Designing a minibinder for a bacterial universal stress protein

An arginine ends the chain of our target, a bacterial universal stress protein, and offers a binder both a charged side chain and backbone groups for hydrogen bonding. It follows a largely hydrophobic strand, flanked by helices and loops.

Target sequence: MTYQHLLVPTDGSDLSGKAVDQAVALARQLGARLRILHVQSNFPVSLVGVGELVDTSAIEALMEAARTQTEQILAAARQVAEAGGVPVEVVKRLSSQPAEAIVEEARSQGCDLIVMASHGRRGLEGLLLGSETQRVLTQSPCPVLVVR

Starting binder, 90 residues: QDISVFFRHRADGGLTPRAVARELPDSSAVVLALLEDGEPVGILYLPAKAAKEDAEDVEAAAELYVALFRDRERRRRRRALARFRRRRDD

Modelled complex:
Amino acid sequence: MTYQHLLVPTDGSDLSGKAVDQAVALARQLGARLRILHVQSNFPVSLVGVGELVDTSAIEALMEAARTQTEQILAAARQVAEAGGVPVEVVKRLSSQPAEAIVEEARSQGCDLIVMASHGRRGLEGLLLGSETQRVLTQSPCPVLVVR
Amino acid sequence: QDISVFFRHRADGGLTPRAVARELPDSSAVVLALLEDGEPVGILYLPAKAAKEDAEDVEAAAELYVALFRDRERRRRRRALARFRRRRDD
Repeated sequence: MTYQHLLVPTDGSDLSGKAVDQAVALARQLGARLRILHVQSNFPVSLVGVGELVDTSAIEALMEAARTQTEQILAAARQVAEAGGVPVEVVKRLSSQPAEAIVEEARSQGCDLIVMASHGRRGLEGLLLGSETQRVLTQSPCPVLVVR
Repeated sequence: QDISVFFRHRADGGLTPRAVARELPDSSAVVLALLEDGEPVGILYLPAKAAKEDAEDVEAAAELYVALFRDRERRRRRRALARFRRRRDD
């Protein structure tokens, strides 16, 4: 049985957008459905809320900007998948640990392949893996395809 | 655990140039280096169990990804050439 439920994390960058594009193309050819995940950062209160020196309106503005950015990221990714004719669900998770959130999403939702971007070539013989990608590889419940 | 993938074709190669499988020492994981014309275009990292038990599915997905990568790169080059030619003709 071929892969049926792909998970692709995105942070809205051009790099992760390439992974979304390739995951859509792959899912289409496999007849698979696609799950697109954005892990939105938590703002830990202890880092921004020490004492009474913290401007709560600035914190609220940062949280609203993050929420708006997340909505834009997921809407753009949904459009790519829909244009590619692939059944898609887009999801936000709040976490300070993106790799762990990615792994847990794959486990809890029954994804059978994770698709992630590389940072490019490492010399003539390899690919450069980001630290988040490396952490996902070591924890993943399913195969991980690292794309270029 | 850092993973470095070396893209060498095995001497007796049972695999096509598009993939080089390597089983990591002291690990239950296998790394497939995905190649197009000797160029690294991806990595498929998977548990050794999946590499063995799902070998046909793994190979099919890897081959499909490499083909899709090649087609995407061909289209990108064609668009770039077309833009260059239009500029020259002006």

All structures here are computed, and changes in binding are judged from predicted interfaces rather than measured in a laboratory.

At the start, the binder's fourth strand pairs with the target's last strand through backbone hydrogen bonds to Val144, Val146 and Arg148. The binder's first helix lies across the target's N-terminus and its helix from Gln22 to Leu30. Each design is made from, and compared with, the current lead, meaning the best design so far.

1. F7Q+R72I. Binder Phe7, in the first strand, grazes the target loop at Glu125 to Leu127, while the binder's helical Arg72 rests on target Gln22. Predicted affinity decreases sharply. Ile72 touches target Gln22 and Ala25, but the binder shifts and its Glu39 loses salt bridges to target Arg121 and Arg148. Either substitution could be responsible.

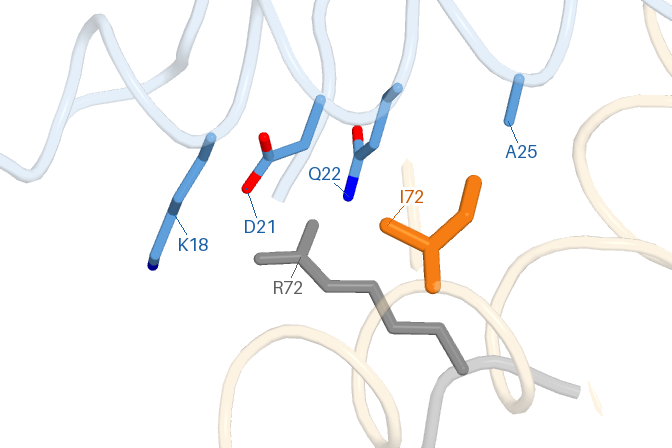
R72I beside target Lys18, Asp21, Gln22 and Ala25, with the old side chain gray, the new one orange and target residues blue. In every panel, a dashed line is a polar contact in that particular model; the text counts only contacts that most of the models share.

2. G42K+Y45L. Both sit in the binder's pairing strand, where Gly42 brushes target Leu127 and Val146, and Tyr45 contacts target Leu137 and pairs with the Val144 backbone. Predicted affinity is much lower. No reliable pose emerges, so we can only infer a cause: lysine may crowd the paired strands, or leucine may poorly replace the ring.

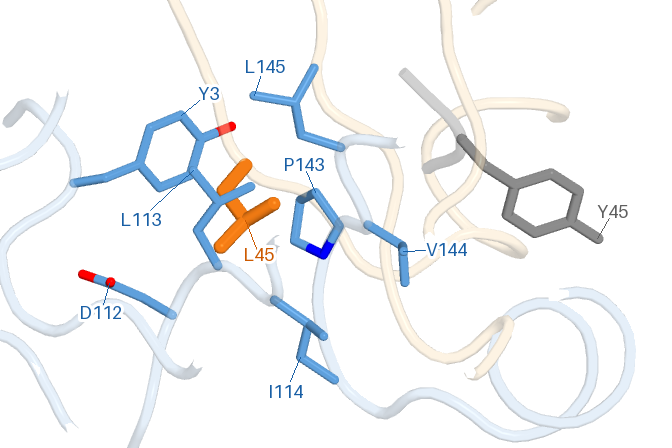
Y45L overlaid on the earlier pose, near target Pro143, Val144 and Leu145.

3. Y45F+A60R. Binder Tyr45 lies against target Leu137, and Ala60, in the binder helix, has no stable contact. Predicted affinity increases, and this becomes the current lead. Phe45 keeps tyrosine's contacts and adds packing against target Val144, while Arg60 lightly touches target Met1, Gln29 and Leu30. A ring without a hydroxyl plausibly suits this hydrophobic patch, though the two contributions cannot be separated.

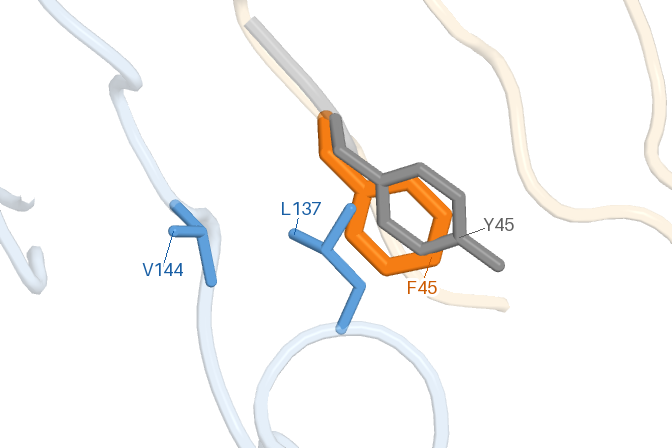
Y45F with target Leu137 and Val144.

4. E39Q+K49R. Binder Glu39, in the pairing strand, forms a salt bridge with target Arg121, and the binder's helical Lys49 skims target Ser140 and Pro141. Predicted affinity is essentially unchanged, so neither substitution is kept. Gln39 only grazes target Arg148, and Arg49 settles against Pro141. The salt bridge seems dispensable, unless the new packing offsets its loss.

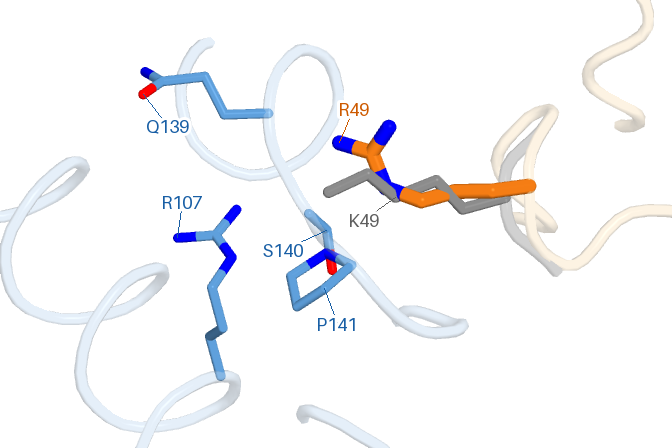
K49R near target Arg107, Gln139, Ser140 and Pro141.

5. F7R+Y65G. In the current lead, binder Phe7 lies along target Glu125 to Leu127 and bonds to the Glu125 backbone. Tyr65, on the binder helix, covers target Leu145 and Val147 and hydrogen-bonds to the Arg148 backbone. The pair is expected to hurt greatly. Neither replacement holds a contact, and the pose moves. Glycine probably leaves the hydrophobic strand uncovered and may weaken the helix, although Arg7 could also contribute.

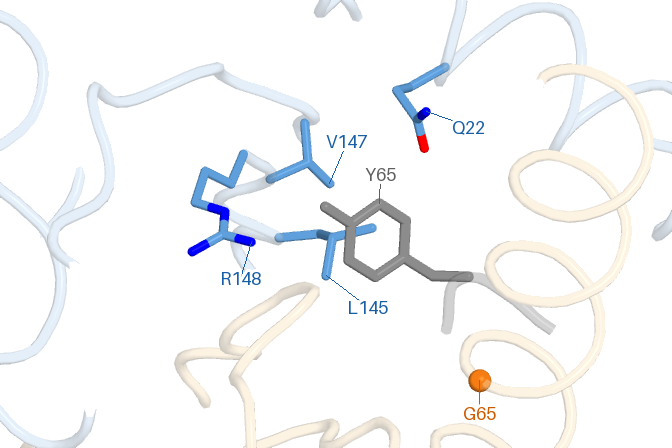
Y65G with target Gln22, Leu145, Val147 and Arg148.

6. E53W+D57M. On the binder helix, Glu53 hydrogen-bonds to target Tyr3 and touches Pro143, while Asp57 hydrogen-bonds to target Thr2. Predicted affinity decreases steeply. In the shifted complex, Trp53 finds no steady partner and Met57 only brushes Tyr3. The likely problem is that two large hydrophobic residues cannot replace carboxylates as acceptors for the target's hydroxyl groups.

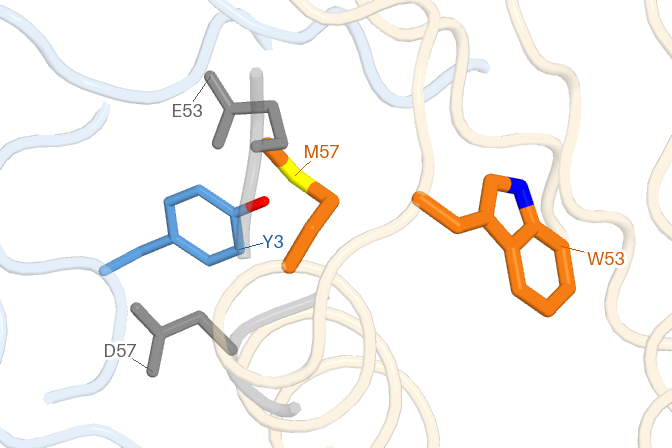
E53W+D57M near target Tyr3, with the old binder overlaid on the new pose.

7. Q1L+E53H. The binder's terminal Gln1 just reaches target Gln134, and its Glu53 bonds to target Tyr3. Predicted affinity is lower. Neither new residue makes a lasting contact. As the binder shifts, its Arg60 gains a salt bridge to target Asp112, but its Asp57 releases target Thr2. This fits a role for Glu53 in positioning the helix, without isolating it.

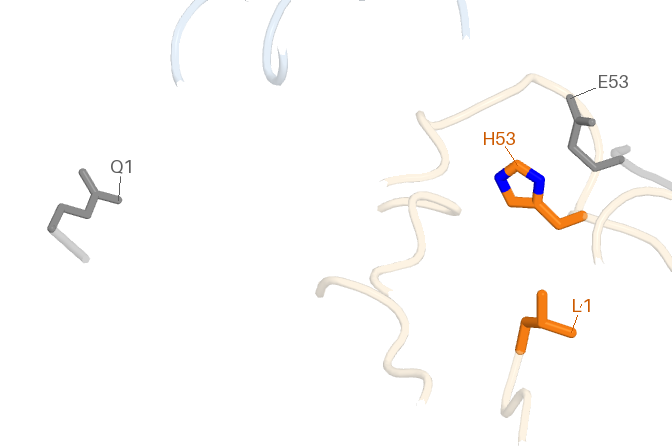
Q1L+E53H, with the old binder overlaid on the new pose.

8. P40M+L46Y. In the binder's pairing strand, Pro40 touches target Glu125 and bonds through its backbone to Arg148, while Leu46 sits on target Pro143. A large decrease in predicted affinity follows. Tyr46 keeps Pro143 and gains a hydrogen bond to target Tyr3, but Met40 makes only glancing contacts. Binder Asp57 and Ala61 lose their hold on the target's N-terminus, so one new bond apparently cannot pay for a displaced interface.

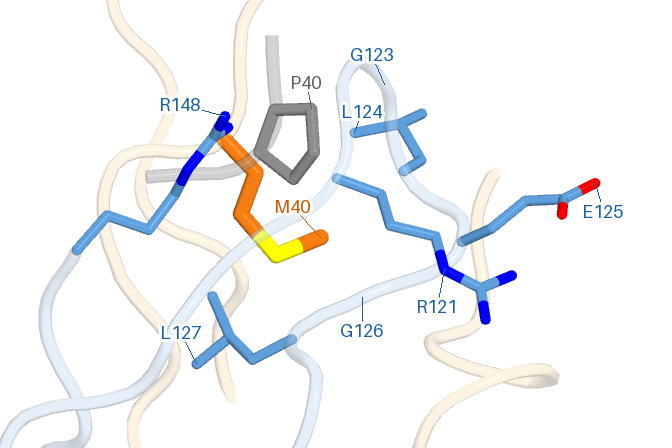
P40M near target Gly123, Leu124, Glu125, Leu127 and Arg148.

9. E39Q+Y65W. Binder Glu39 pairs with target Arg121, and binder Tyr65 spans target Leu145, Val147 and the Arg148 backbone. Predicted affinity is far lower, and the binder cannot be placed with confidence. Because E39Q is tolerated in design 4, tryptophan is the likelier cause. With design 5, this suggests that position 65 needs tyrosine's particular size and hydroxyl.

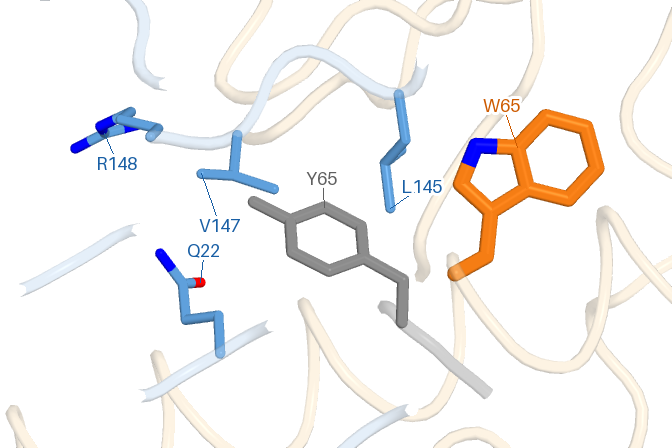
Y65W overlaid on the earlier pose, with target Gln22, Leu145, Val147 and Arg148.

10. P40L+E53A. Binder Pro40 meets target Glu125 and Arg148, and binder Glu53 meets target Tyr3 and Pro143. These substitutions are expected to hurt. Leu40 packs against target Leu127 and Arg148 but lacks the backbone hydrogen bond, Ala53 has no stable partner, and the pose shifts. Losing proline's rigidity, glutamate's hydrogen bond or both could explain the result.

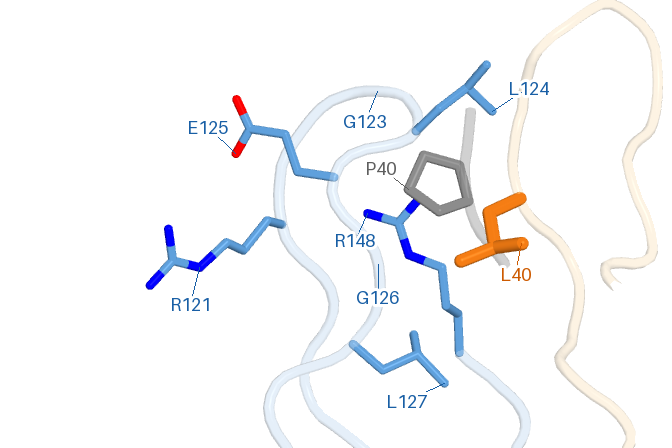
P40L near target Glu125, Gly126, Leu127 and Arg148.

11. F7A+F69V. Binder Phe7 lies on the target's Glu125 loop, and Phe69, in the binder helix, leans on target Arg148. Predicted affinity holds about level, and the current lead stays. Ala7 loses the loop contacts, and Val69 merely skims target Gln22. Both rings appear dispensable, which hints that the substitutions at positions 72 and 65 matter more in designs 1 and 5.

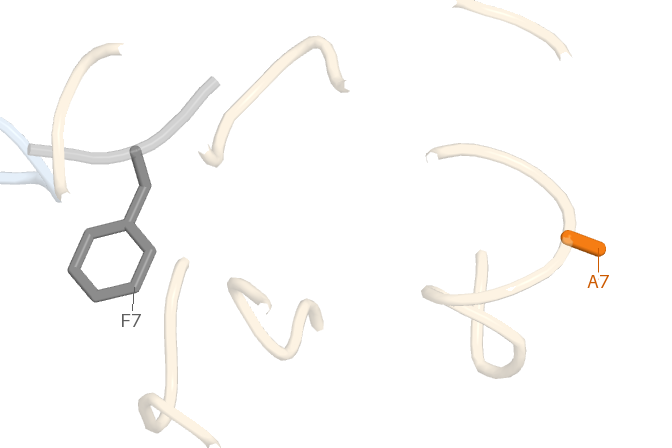
F7A, with the old binder overlaid on the new pose.

12. R60W+F69R. On the binder helix, Arg60 grazes target Met1, Gln29 and Leu30, and Phe69 contacts target Arg148. Predicted affinity decreases greatly, with no dependable pose to inspect. Tryptophan may be too bulky here, or Arg69 may repel Arg148. Tolerating valine at a position does not imply tolerating a charge.

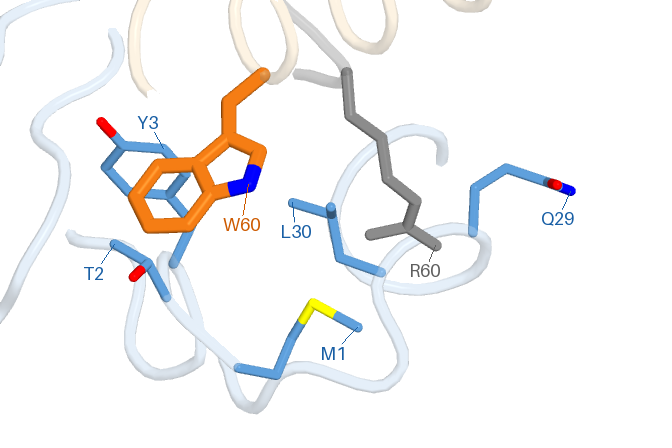
R60W overlaid on the earlier pose, near target Met1, Tyr3, Gln29 and Leu30.

13. V5A+L68W. Val5, in the binder's first strand, pairs with the backbone of target Leu127. Binder Leu68 nestles against the target helix at Ala25, Leu26 and Gln29. Predicted affinity is much lower. Ala5 loses its contact, and Trp68 lies on target Gln22 and Ala25, while binder Arg72 loses Gln22. The large ring may displace Arg72, and alanine, a poorer strand former, may loosen the backbone pairing.

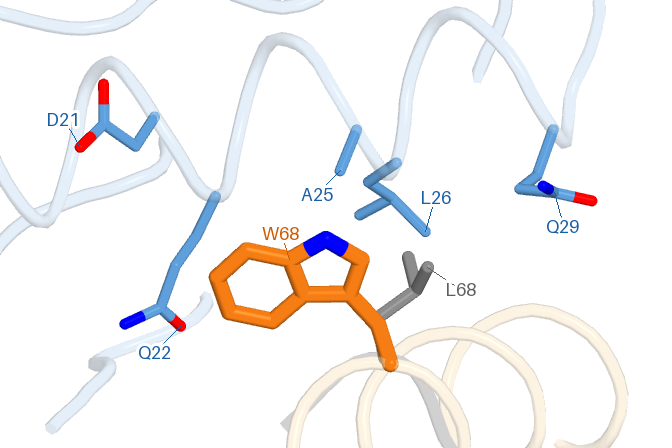
L68W with target Gln22, Ala25, Leu26 and Gln29.

14. D2H+A61G. Asp2, in the binder's N-terminal loop, lightly touches target Leu129 to Ser131 and Gln134, and the binder's helical Ala61 rests on target Tyr3. This combination is expected to hurt badly. No trustworthy pose is available to explain why. Glycine removes a packing methyl group and tends to destabilize helices, but an effect of His2 cannot be excluded.

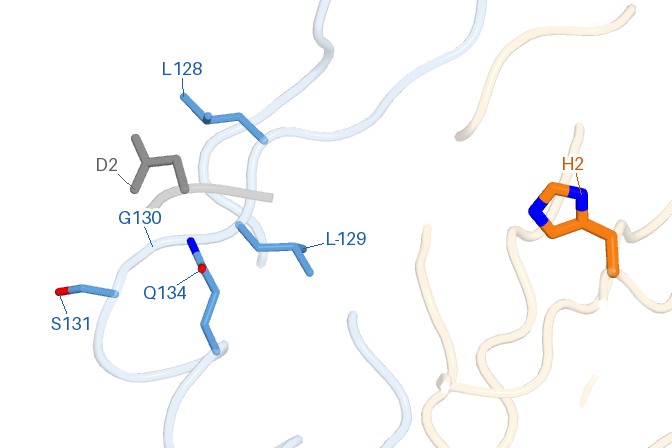
D2H overlaid on the earlier pose, near target Leu129, Gly130, Ser131 and Gln134.

15. V41L+L68I. Val41, in the binder's pairing strand, bonds backbone to backbone with target Arg148, and binder Leu68 contacts target Ala25, Leu26 and Gln29. Predicted affinity decreases sharply. The binder shifts, Leu41 and its neighbour Pro40 lose their bonds to Arg148, and Ile68 meets target Leu26 and Leu145. Both substitutions preserve hydrophobicity, so shape probably matters at one or both sites.

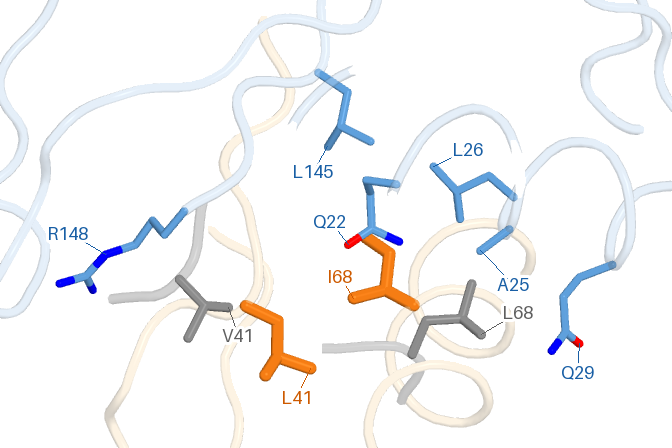
V41L+L68I with target Ala25, Leu26, Gln29, Leu145 and Arg148.

16. P47Q+R60K. Binder Pro47, late in the pairing strand, touches target Cys142, and binder Arg60 brushes target Met1, Gln29 and Leu30. The result is a far lower predicted affinity. The binder's placement is too uncertain for contacts to explain this. Proline may set the turn from strand into helix, or lysine may be a poor stand-in for arginine.

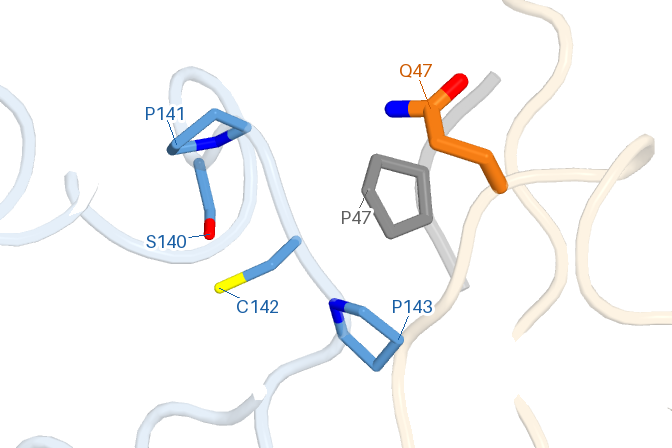
P47Q near target Ser140, Pro141, Cys142 and Pro143.

17. I3D+I43V. Binder Ile3, in the N-terminal loop, bonds to the backbone of target Leu129 and touches Gln134. Binder Ile43, in the pairing strand, contacts target Leu127 and pairs with Val146. Predicted affinity is about the same, and the pair is not carried forward. Asp3 loses its contacts, but Val43 retains both, presumably because valine is also a branched, strand-favoring residue.

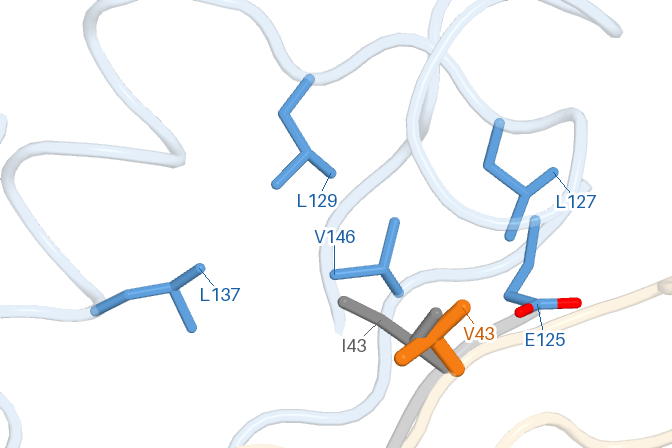
I43V with target Leu127, Leu129, Leu137 and Val146.

18. Q1R+A29H. Binder Gln1 grazes target Gln134, and Ala29, in the binder's third strand, has no stable target contact. Predicted affinity is higher, making this the current lead. Neither new residue steadily touches the target, so direct contacts do not explain the gain. The effect may be indirect: binder Arg22 now forms a salt bridge with target Glu125, binder Val31 packs against that glutamate, and binder Pro40 moves to target Gly126.

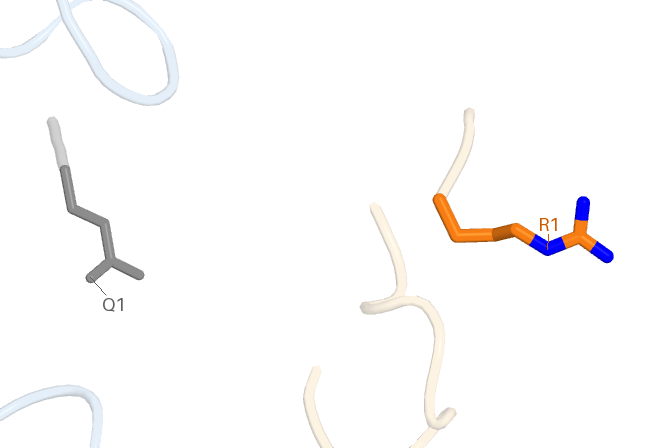
Q1R, with the old binder overlaid on the new pose.

19. L46I+R72Y. Binder Leu46 sits on target Pro143, and binder Arg72 hydrogen-bonds to target Gln22 and the Arg148 backbone. Predicted affinity decreases greatly. Ile46 keeps Pro143, but Tyr72 has no steady partner, and the shifted binder loses packing against target Glu125 and Gly126. With design 1, this suggests that arginine's long, polar reach matters, though neither design changes it alone.

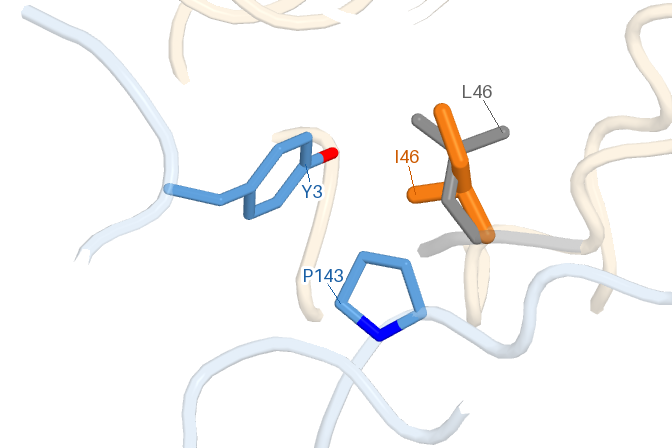
L46I with target Tyr3 and Pro143.

The best design overall is design 18, which carries Q1R+A29H+Y45F+A60R. Its interface is confidently modelled, and its predicted affinity is higher than that of the starting binder.

Final sequence: RDISVFFRHRADGGLTPRAVARELPDSSHVVLALLEDGEPVGILFLPAKAAKEDAEDVERAAELYVALFRDRERRRRRRALARFRRRRDD

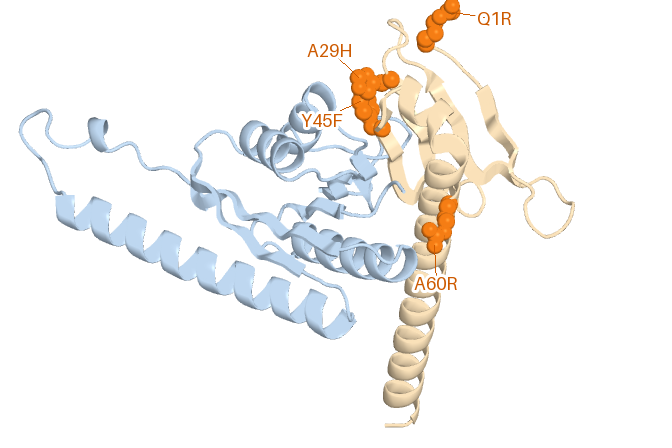
The final complex, with the target pale blue, the binder pale orange and side chains that differ from the start as orange spheres.

What does this target want? Since substitutions come in pairs, each positional preference is an inference. The predictions favor a binder strand that pairs with target Val144 and Val146 and reaches Arg148. Along it, they favor a branched hydrophobic residue at binder position 43 for target Leu127, phenylalanine at 45 for target Leu137, leucine at 46 for target Pro143, and retention of binder Pro40, Val41, Gly42 and Pro47.

On the binder helix, they favor Tyr65 over target Leu145 and Val147, Leu68 against the target helix, and a small Ala61 against target Tyr3. Polar binder residues border this core: acidic side chains at 53 and 57 near the target's N-terminus, Arg60 by target Gln29, Arg72 between target Gln22 and Arg148, and, from the second strand, Arg22 beside target Glu125.

Binder positions 3, 7, 39, 49 and 69 tolerate at least some change. The predictions argue against glycine or tryptophan on the helix's contact face, and against gaining one local contact at the cost of shifting the whole binder.